# Shaping a nanobody against a RelE/StbE toxin

Our target is a RelE/StbE family addiction module toxin from Bacillota.

Target sequence: MCYRQGMEKPKFDFIRRKDGSSEFEDFLNSIPEKDAAKLLAVIKRSEEHGLLVAQRMEWVKKLDSDLYELRSKVGSNIQRAIYFQKVGNEYLITHGFTKKQQRTPRSEIEHARRMREEYEKGNNYE

Starting nanobody, numbered sequentially rather than by an antibody scheme: QLQLQESGPGLVKPSETLSLTCTVSGGSISSIGYYWGWIRQPPGKGLEWIGHIWNGSKTYYNPSLENRVTISVDTSKNQFSLKLSSVTAADTAVYYCARRYIRRGGPLGFDVRGQGTLVTVSS

The predicted pose of the binder on its target:
């Protein structure tokens, strides 16, 4: 779906509060170092290889009409980060979570959608 | 070992633009998980965070400086830079470039720092 823009290597950033902090950074600090490093590595590989390759390698997956997830694991620890397209080849991660069941919880998708809406309105985020 | 080295003029006239470059060696500015940024220390005062850049794209600046500061990255040269416009004597300080790991929290949580370069703003 990000076909043409995926050919222009993606650039990932994350939604930040006005003070520069972010839910994604909070999440990375809440999980083990190896798990955080692995998720960061998946983001980098997705940027380096493009989203078509990332989809084939299952590093990313579409969740909904306009939401996607980055996917990593270390042993039985499964990490996810939800993102959306900002503009062109630029993508924004809303937050991350540890996956405890086979499917992404609806509450996480709803949370990401609310964060996107507030970001687009210019409220609380930059 | 990763090393950061500041370069640029040590004397800048009031109202002009302070311009510094940080050269990264022993590692890549494209390494995953890091912010690259600038801090400064005015004579006799504590460290002040100026700003940083994530992934060559999003910059975040100290609100007290944000309308005068620009940070940019040149990945082909493994460098990033600082421009601070409309300087006054209050901008006289030792300027450091630095790297911060994303999990280190806080704008002054840099884990690698350059040796610093004094920039004096004077007529």
């Amino acid at each position: 779906m990000c076909y043409r823009q995926g050919m222009e290597k993606p650039k990932f950033d994350f939604i930040r509060r006005k003070d520069g902090s972010s839910e994604f950074e909070d999440f990375l600090n809440s999980i083990p170092e190896k798990d955080a490093a692995k998720l960061l590595a998946v983001i980098k590989r997705s940027e380096e290889h493009g989203l078509l390759v990332a989809q084939r390698m299952e590093w990313v997956k579409k969740l909904d009409s306009d939401l996607y997830e980055l996917r990593s694991k270390v042993g039985s620890n499964i990490q996810r980060a939800i993102y959306f397209q900002k503009v062109g080849n630029e993508y924004l991660i809303t937050h991350g979570f540890t996956k405890k069941q086979q499917r992404t919880p609806r509450s996480e998708i709803e949370h990401a959608r609310r964060m996107r809406e507030e970001y687009e309105k210019g409220n609380n985020y930059e | 070992q990763l090393q950061l080295q500041e370069s640029g003029p040590g004397l800048v006239k009031p109202s002009e633009t302070l311009s510094l470059t940080c050269t990264v060696s022993g590692g890549s500015i494209s390494s995953i998980g890091y912010y690259w940024g600038w801090i400064r220390q005015p004579p006799g005062k504590g460290l002040e965070w100026i700003g940083h850049i994530w992934n060559g794209s999003k910059t975040y600046y100290n609100p007290s400086l944000e309308n005068r500061v620009t940070i940019s990255v040149d990945t082909s040269k493994n460098q990033f830079s600082l421009k601070l416009s409309s300087v006054t004597a209050a901008d006289t300080a030792v300027y450091y470039c630095a790297r911060r790991y994303i999990r280190r929290g806080g704008p002054l949580g840099f884990d690698v720092r350059g040796q610093g370069t004094l920039v004096t703003v004077s007529s």

Every structure and every effect on binding here is predicted by a computer model, not measured.

## CDR2 and the target's strand

We begin with K58S, in the binder's CDR2, where the lysine lies against target D13. When you put K58S into the binder, predicted affinity rises. The serine hydrogen-bonds to D13, and binder Y60 gains a bond to the backbone of target D19. A short hydroxyl probably meets this aspartate more easily than a long, flexible lysine does. This becomes our working design.

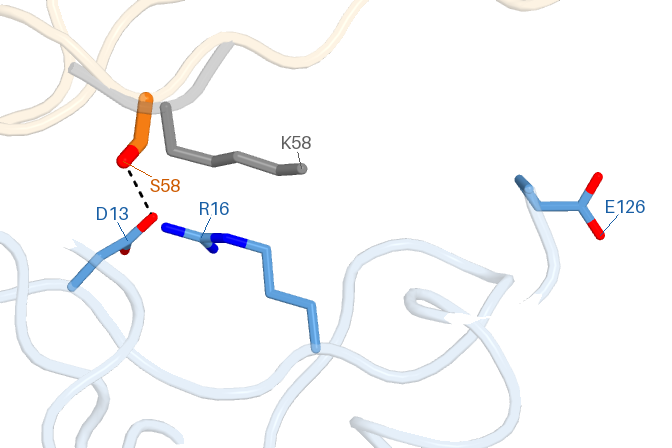
K58S near target D13, R16 and E126, with the old side chain gray, the new one orange and target residues blue. In every panel, a dashed line is a polar contact in that particular model; some don't hold up in repeat predictions, and the text doesn't count them.

Now take I32V, S58K and Y101H together. Binder I32 rests on target L40 and K44, S58 bonds to target D13, and Y101 bonds to target E33 while touching L40. The predicted binding call is much weaker than for the working design. Valine keeps its neighbors, but histidine finds no steady partner, and the restored lysine loses the D13 bond and sits near target K86. Lost bonds and charge repulsion may both contribute.

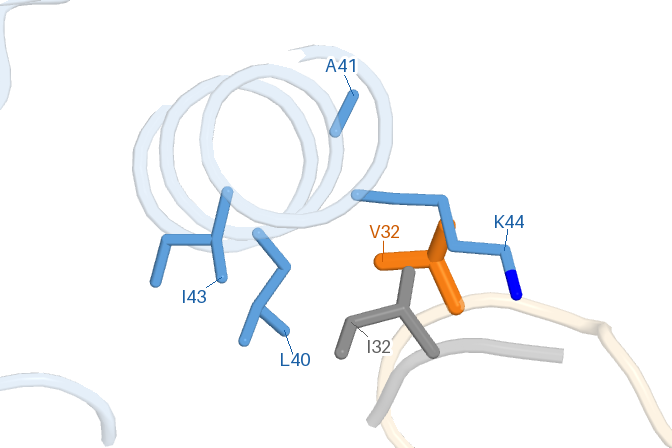
I32V beside target L40, A41, I43 and K44.

## CDR3, CDR1 and the target's helices

G105R replaces a CDR3 glycine that has no lasting contact. Against the target, this form is predicted to perform on a par with the working design. The arginine finds no stable partner either, although binder R100 gains a salt bridge to target E25. The glycine stays.

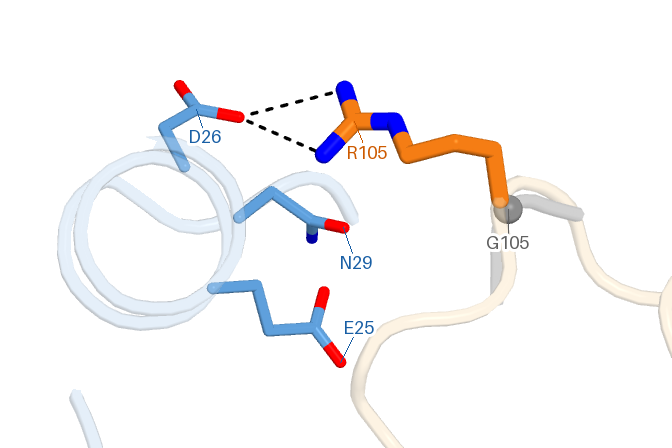
G105R with target E25, D26 and N29.

The next variant combines I32N, Y101K and I102Y. Binder I32 touches target L40 and K44, Y101 meets target E33 and L40, and I102 nestles against target F14, E25 and L28. Carrying these mutations, the binder is expected to attach less firmly. K101 forms a salt bridge with E33 and N32 bonds to the L40 backbone, but Y102 now lies against target L28, A36 and L40. The pose shifts, and binder N55 loses its bonds to target K11, F12 and E47. Perhaps the bulkier tyrosine displaces the binder.

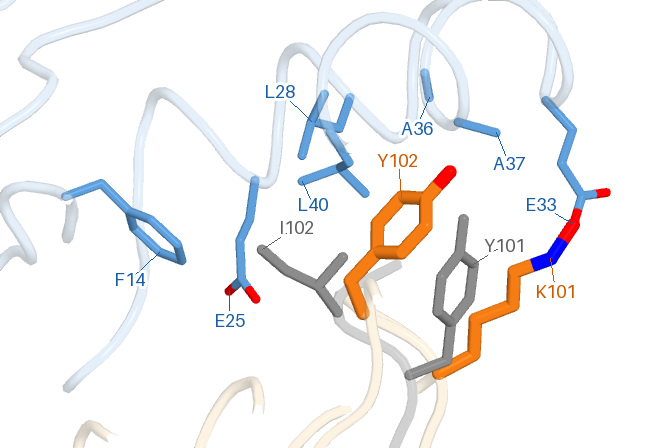
I102Y and Y101K among target F14, E25, L28, E33, A36, A37 and L40.

Consider I32T, G33K and R103K. Binder I32 sits on target L40 and K44, and G33 grazes L40. R103 stretches along target L28, N29, E33 and A36, pairing with E33 and bonding to the backbone of target I31. When you put these in, predicted affinity holds, so the working design stands. Threonine keeps both neighbors, K33 only brushes L40, and K103 bonds to the backbones of L28 and I31. Lysine seems able to cover for arginine as a long hydrogen-bond donor.

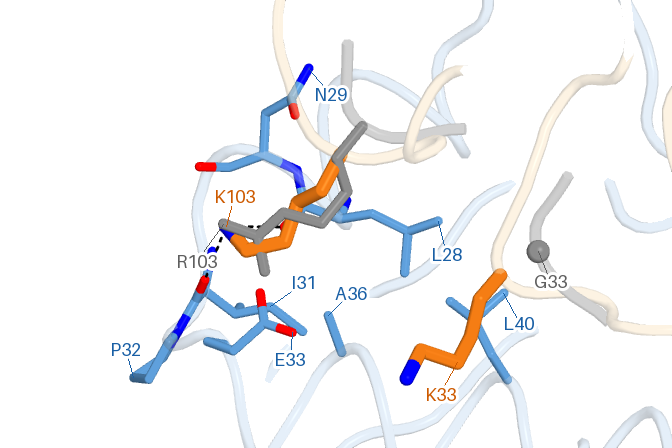
R103K and G33K with target L28, N29, I31, P32, E33, A36 and L40.

Next come S30E, Y60H and I102K. The backbone of binder S30 bonds to target K44, Y60 contacts target D19 and G20, and I102 leans on target F14, E25 and L28. The computed call is far weaker binding. The model cannot place this binder reliably, so we have no contacts to read. Burying a charge beside F14 and L28 is a plausible cause, though nothing isolates it.

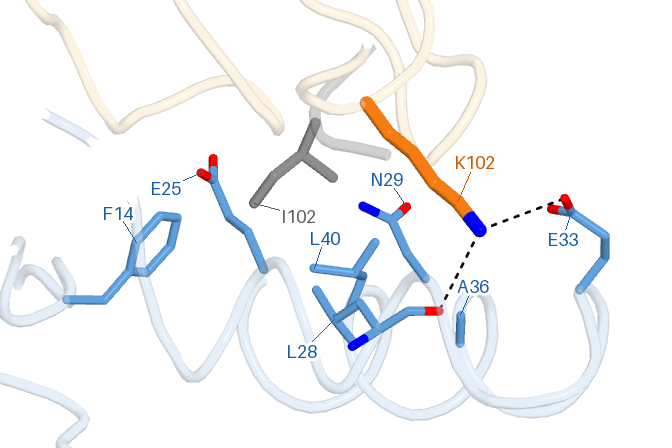
I102K with target F14, E25, L28, N29, E33, A36 and L40.

In CDR1, we have I32V, G33L and W36F. I32 touches target L40 and K44, G33 hardly reaches L40, and W36 has no steady target contact. This form is predicted to outperform the working design, and we carry all three mutations forward. Valine preserves both contacts, leucine settles against L40, and binder Y60 picks up target R16. Covering more of the hydrophobic L40 could explain the gain, but we cannot separate the three changes.

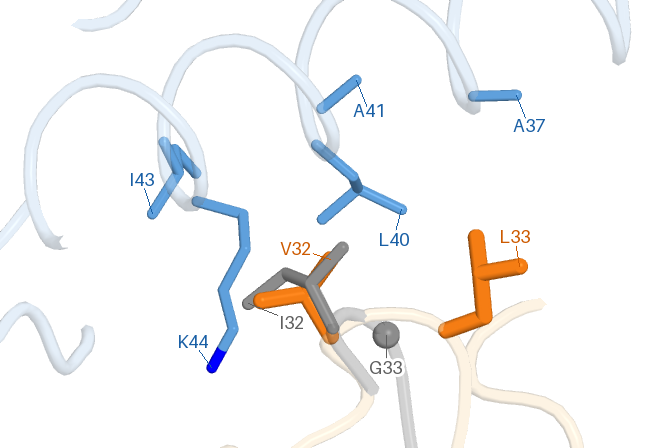
I32V and G33L beside target A37, L40, A41, I43 and K44.

On that background come L33R, I102V and R103L. Binder L33 covers target L40, I102 touches target F14 and L28, and R103 bonds to the target backbone at L28 and I31. With these, the binder is expected to attach far less firmly, and in a different pose. R33 reaches target N29 and E33, V102 moves to target K44, and L103 lands among target F14, F24, L40 and I43. Leucine's side chain cannot donate hydrogen bonds, so CDR3 may have lost an anchor.

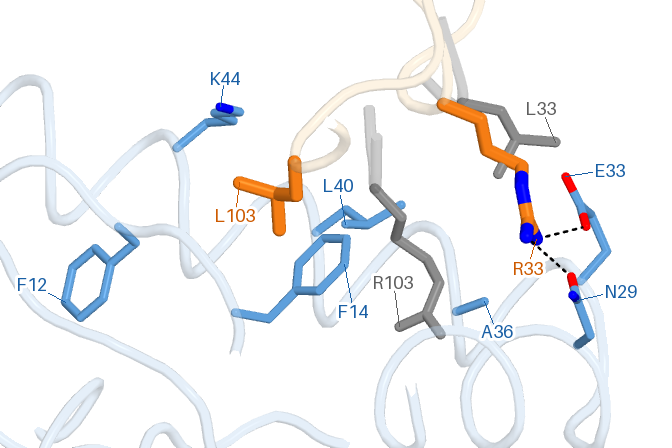
R103L and L33R, with the old binder laid onto the new pose, near target F12, F14, N29, E33, A36, L40 and K44.

## Polar contacts of CDR2 and CDR3

N55E changes an asparagine that hydrogen-bonds with target K11, F12, K44 and E47. When you put glutamate there, predicted affinity is about the same. E55 simply rests against K44, and the pose shifts, bringing binder V32, L33 and W54 onto target A37, E33 and L40, respectively. That new packing may offset the lost bonds. We keep the asparagine.

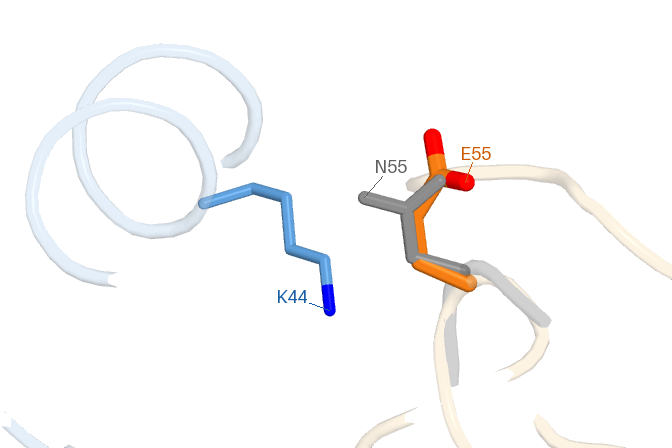
N55E near target K44, with the old binder laid onto the new pose.

Y60N and Y101R replace two tyrosines, the first touching target R16 and G20, the second bonding to target E33. The modelled binding call is weaker. N60 only skims target K44, while R101 forms a salt bridge with target E25. Losing the broad ring against R16 may be the cost.

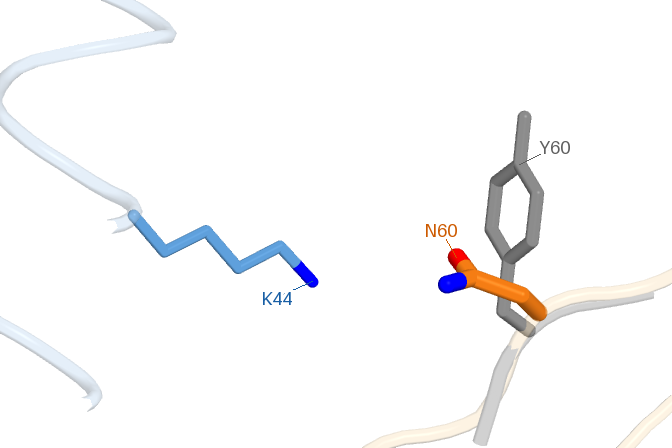
Y60N and target K44, with the old binder overlaid on the new pose.

Now try V32F with R103I. Binder V32 sits on target L40 and K44, and R103 holds the target backbone at L28 and I31. Against the target, this form is predicted to do far worse than the working design. F32 contacts target I43, K44 and E47. I103 touches target A36 and L40 but lacks arginine's bonds, and binder I102 loses L28. Again we can suspect a hydrophobic residue at 103, although the large ring at 32 may share the blame.

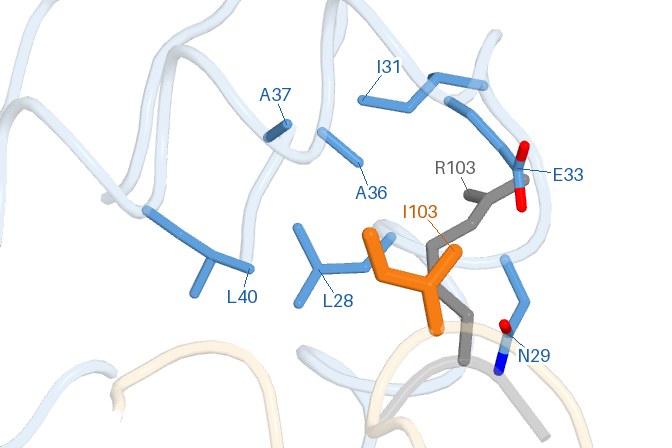
R103I among target L28, N29, I31, E33, A36, A37 and L40.

## The rim of the interface

This variant carries S30N, V32I and Y101R. Binder S30 bonds through its backbone to target K44, V32 touches target L40 and K44, and Y101 bonds to target E33. So changed, the binder is expected to attach about as firmly, and the working design stays. The backbone bond survives, I32 adds target I43, and R101 pairs with E33. Each replacement apparently does its predecessor's job, which also points toward Y60N in the earlier loss.

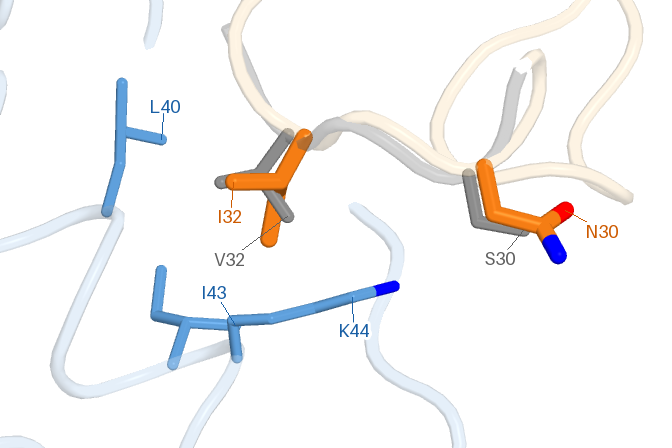
V32I and S30N beside target L40, I43 and K44.

S57R comes with G105R. Binder S57 scarcely reaches target K11, and G105 has no steady partner. When you put both arginines in, predicted affinity rises, and they join the working design. R57 lies along K11 and forms a salt bridge with target E47, while R105 forms one with target D26. Long, positive side chains seem to suit these acids. Remember, though, that G105R alone made no clear difference on an earlier background, so we cannot divide the credit.

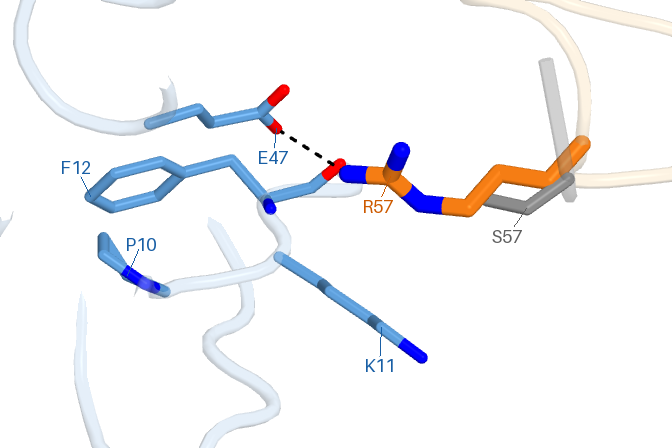
S57R with target P10, K11, F12 and E47.

Then we have S30W, S58T and Y60H. Binder S30 bonds to target K44, S58 bonds to target D13, and Y60 rests on target R16. The computed call is weakened binding. Histidine still contacts R16, but neither W30 nor T58 keeps a steady contact, and binder N55 loses its bond to K44. Extra bulk at 30 or 58 may disturb those hydrogen bonds.

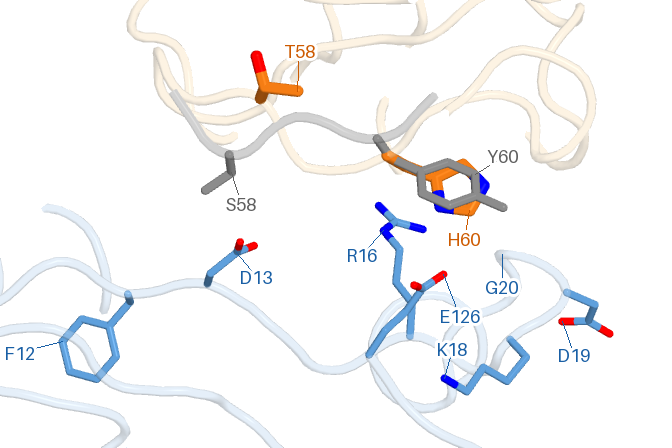
Y60H and S58T with target F12, D13, R16, K18, D19, G20 and E126.

R104S shortens a binder arginine that only grazes target N29. This form is predicted to perform on a par with the working design, and it is not carried forward. Serine grazes N29 too, suggesting that this side chain contributes little.

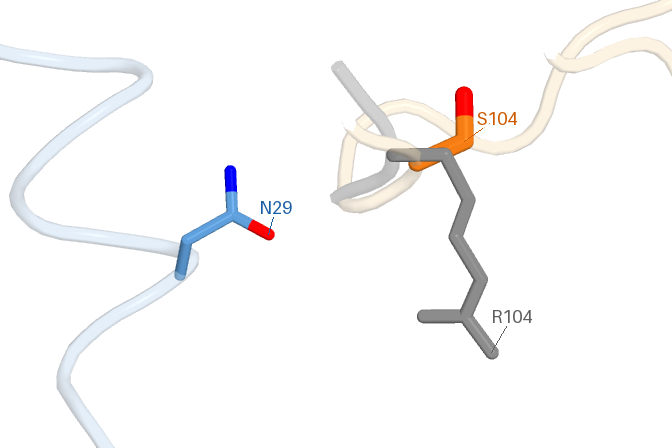
R104S beside target N29.

## The interface as a whole

The best design carries I32V, G33L, W36F, S57R, K58S and G105R. Its interface is confidently modelled, and its predicted binding is far better than at the start.

Final sequence: QLQLQESGPGLVKPSETLSLTCTVSGGSISSVLYYFGWIRQPPGKGLEWIGHIWNGRSTYYNPSLENRVTISVDTSKNQFSLKLSSVTAADTAVYYCARRYIRRRGPLGFDVRGQGTLVTVSS

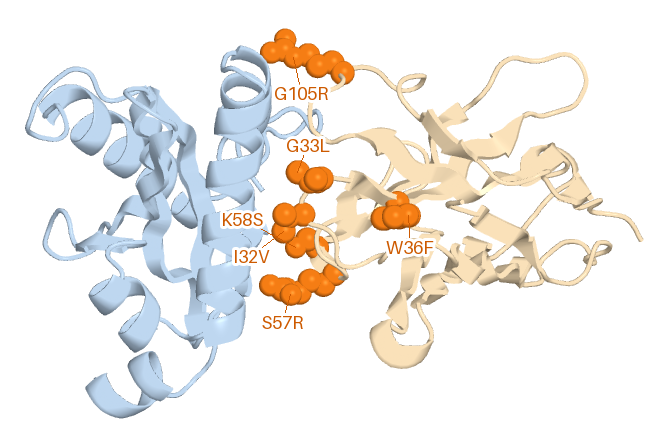
The final complex, with the target pale blue, the binder pale orange and side chains that differ from the start as orange spheres.

So what does this target want? The predictions favor moderately sized hydrophobic side chains over target L28 and L40, supplied by binder V32, L33 and I102, with binder Y35 and W54 against target F14. At binder 103 they favor arginine or lysine, which can bond to the target backbone at L28 and I31.

Around that center, they favor serine at binder 58 for target D13, tyrosine at 60 for target R16, and tyrosine or arginine at 101 for target E33. Arginines at 57 and 105, taken together, suit target E47 and D26. Binder positions 55 and 104 tolerate the changes tried.

The predictions argue against a hydrophobic residue at 103, a charge or large ring at 102, anything bulkier than serine at 58, and removing the tyrosine at 60. Most of those warnings come from combined mutations, so treat them as inferences.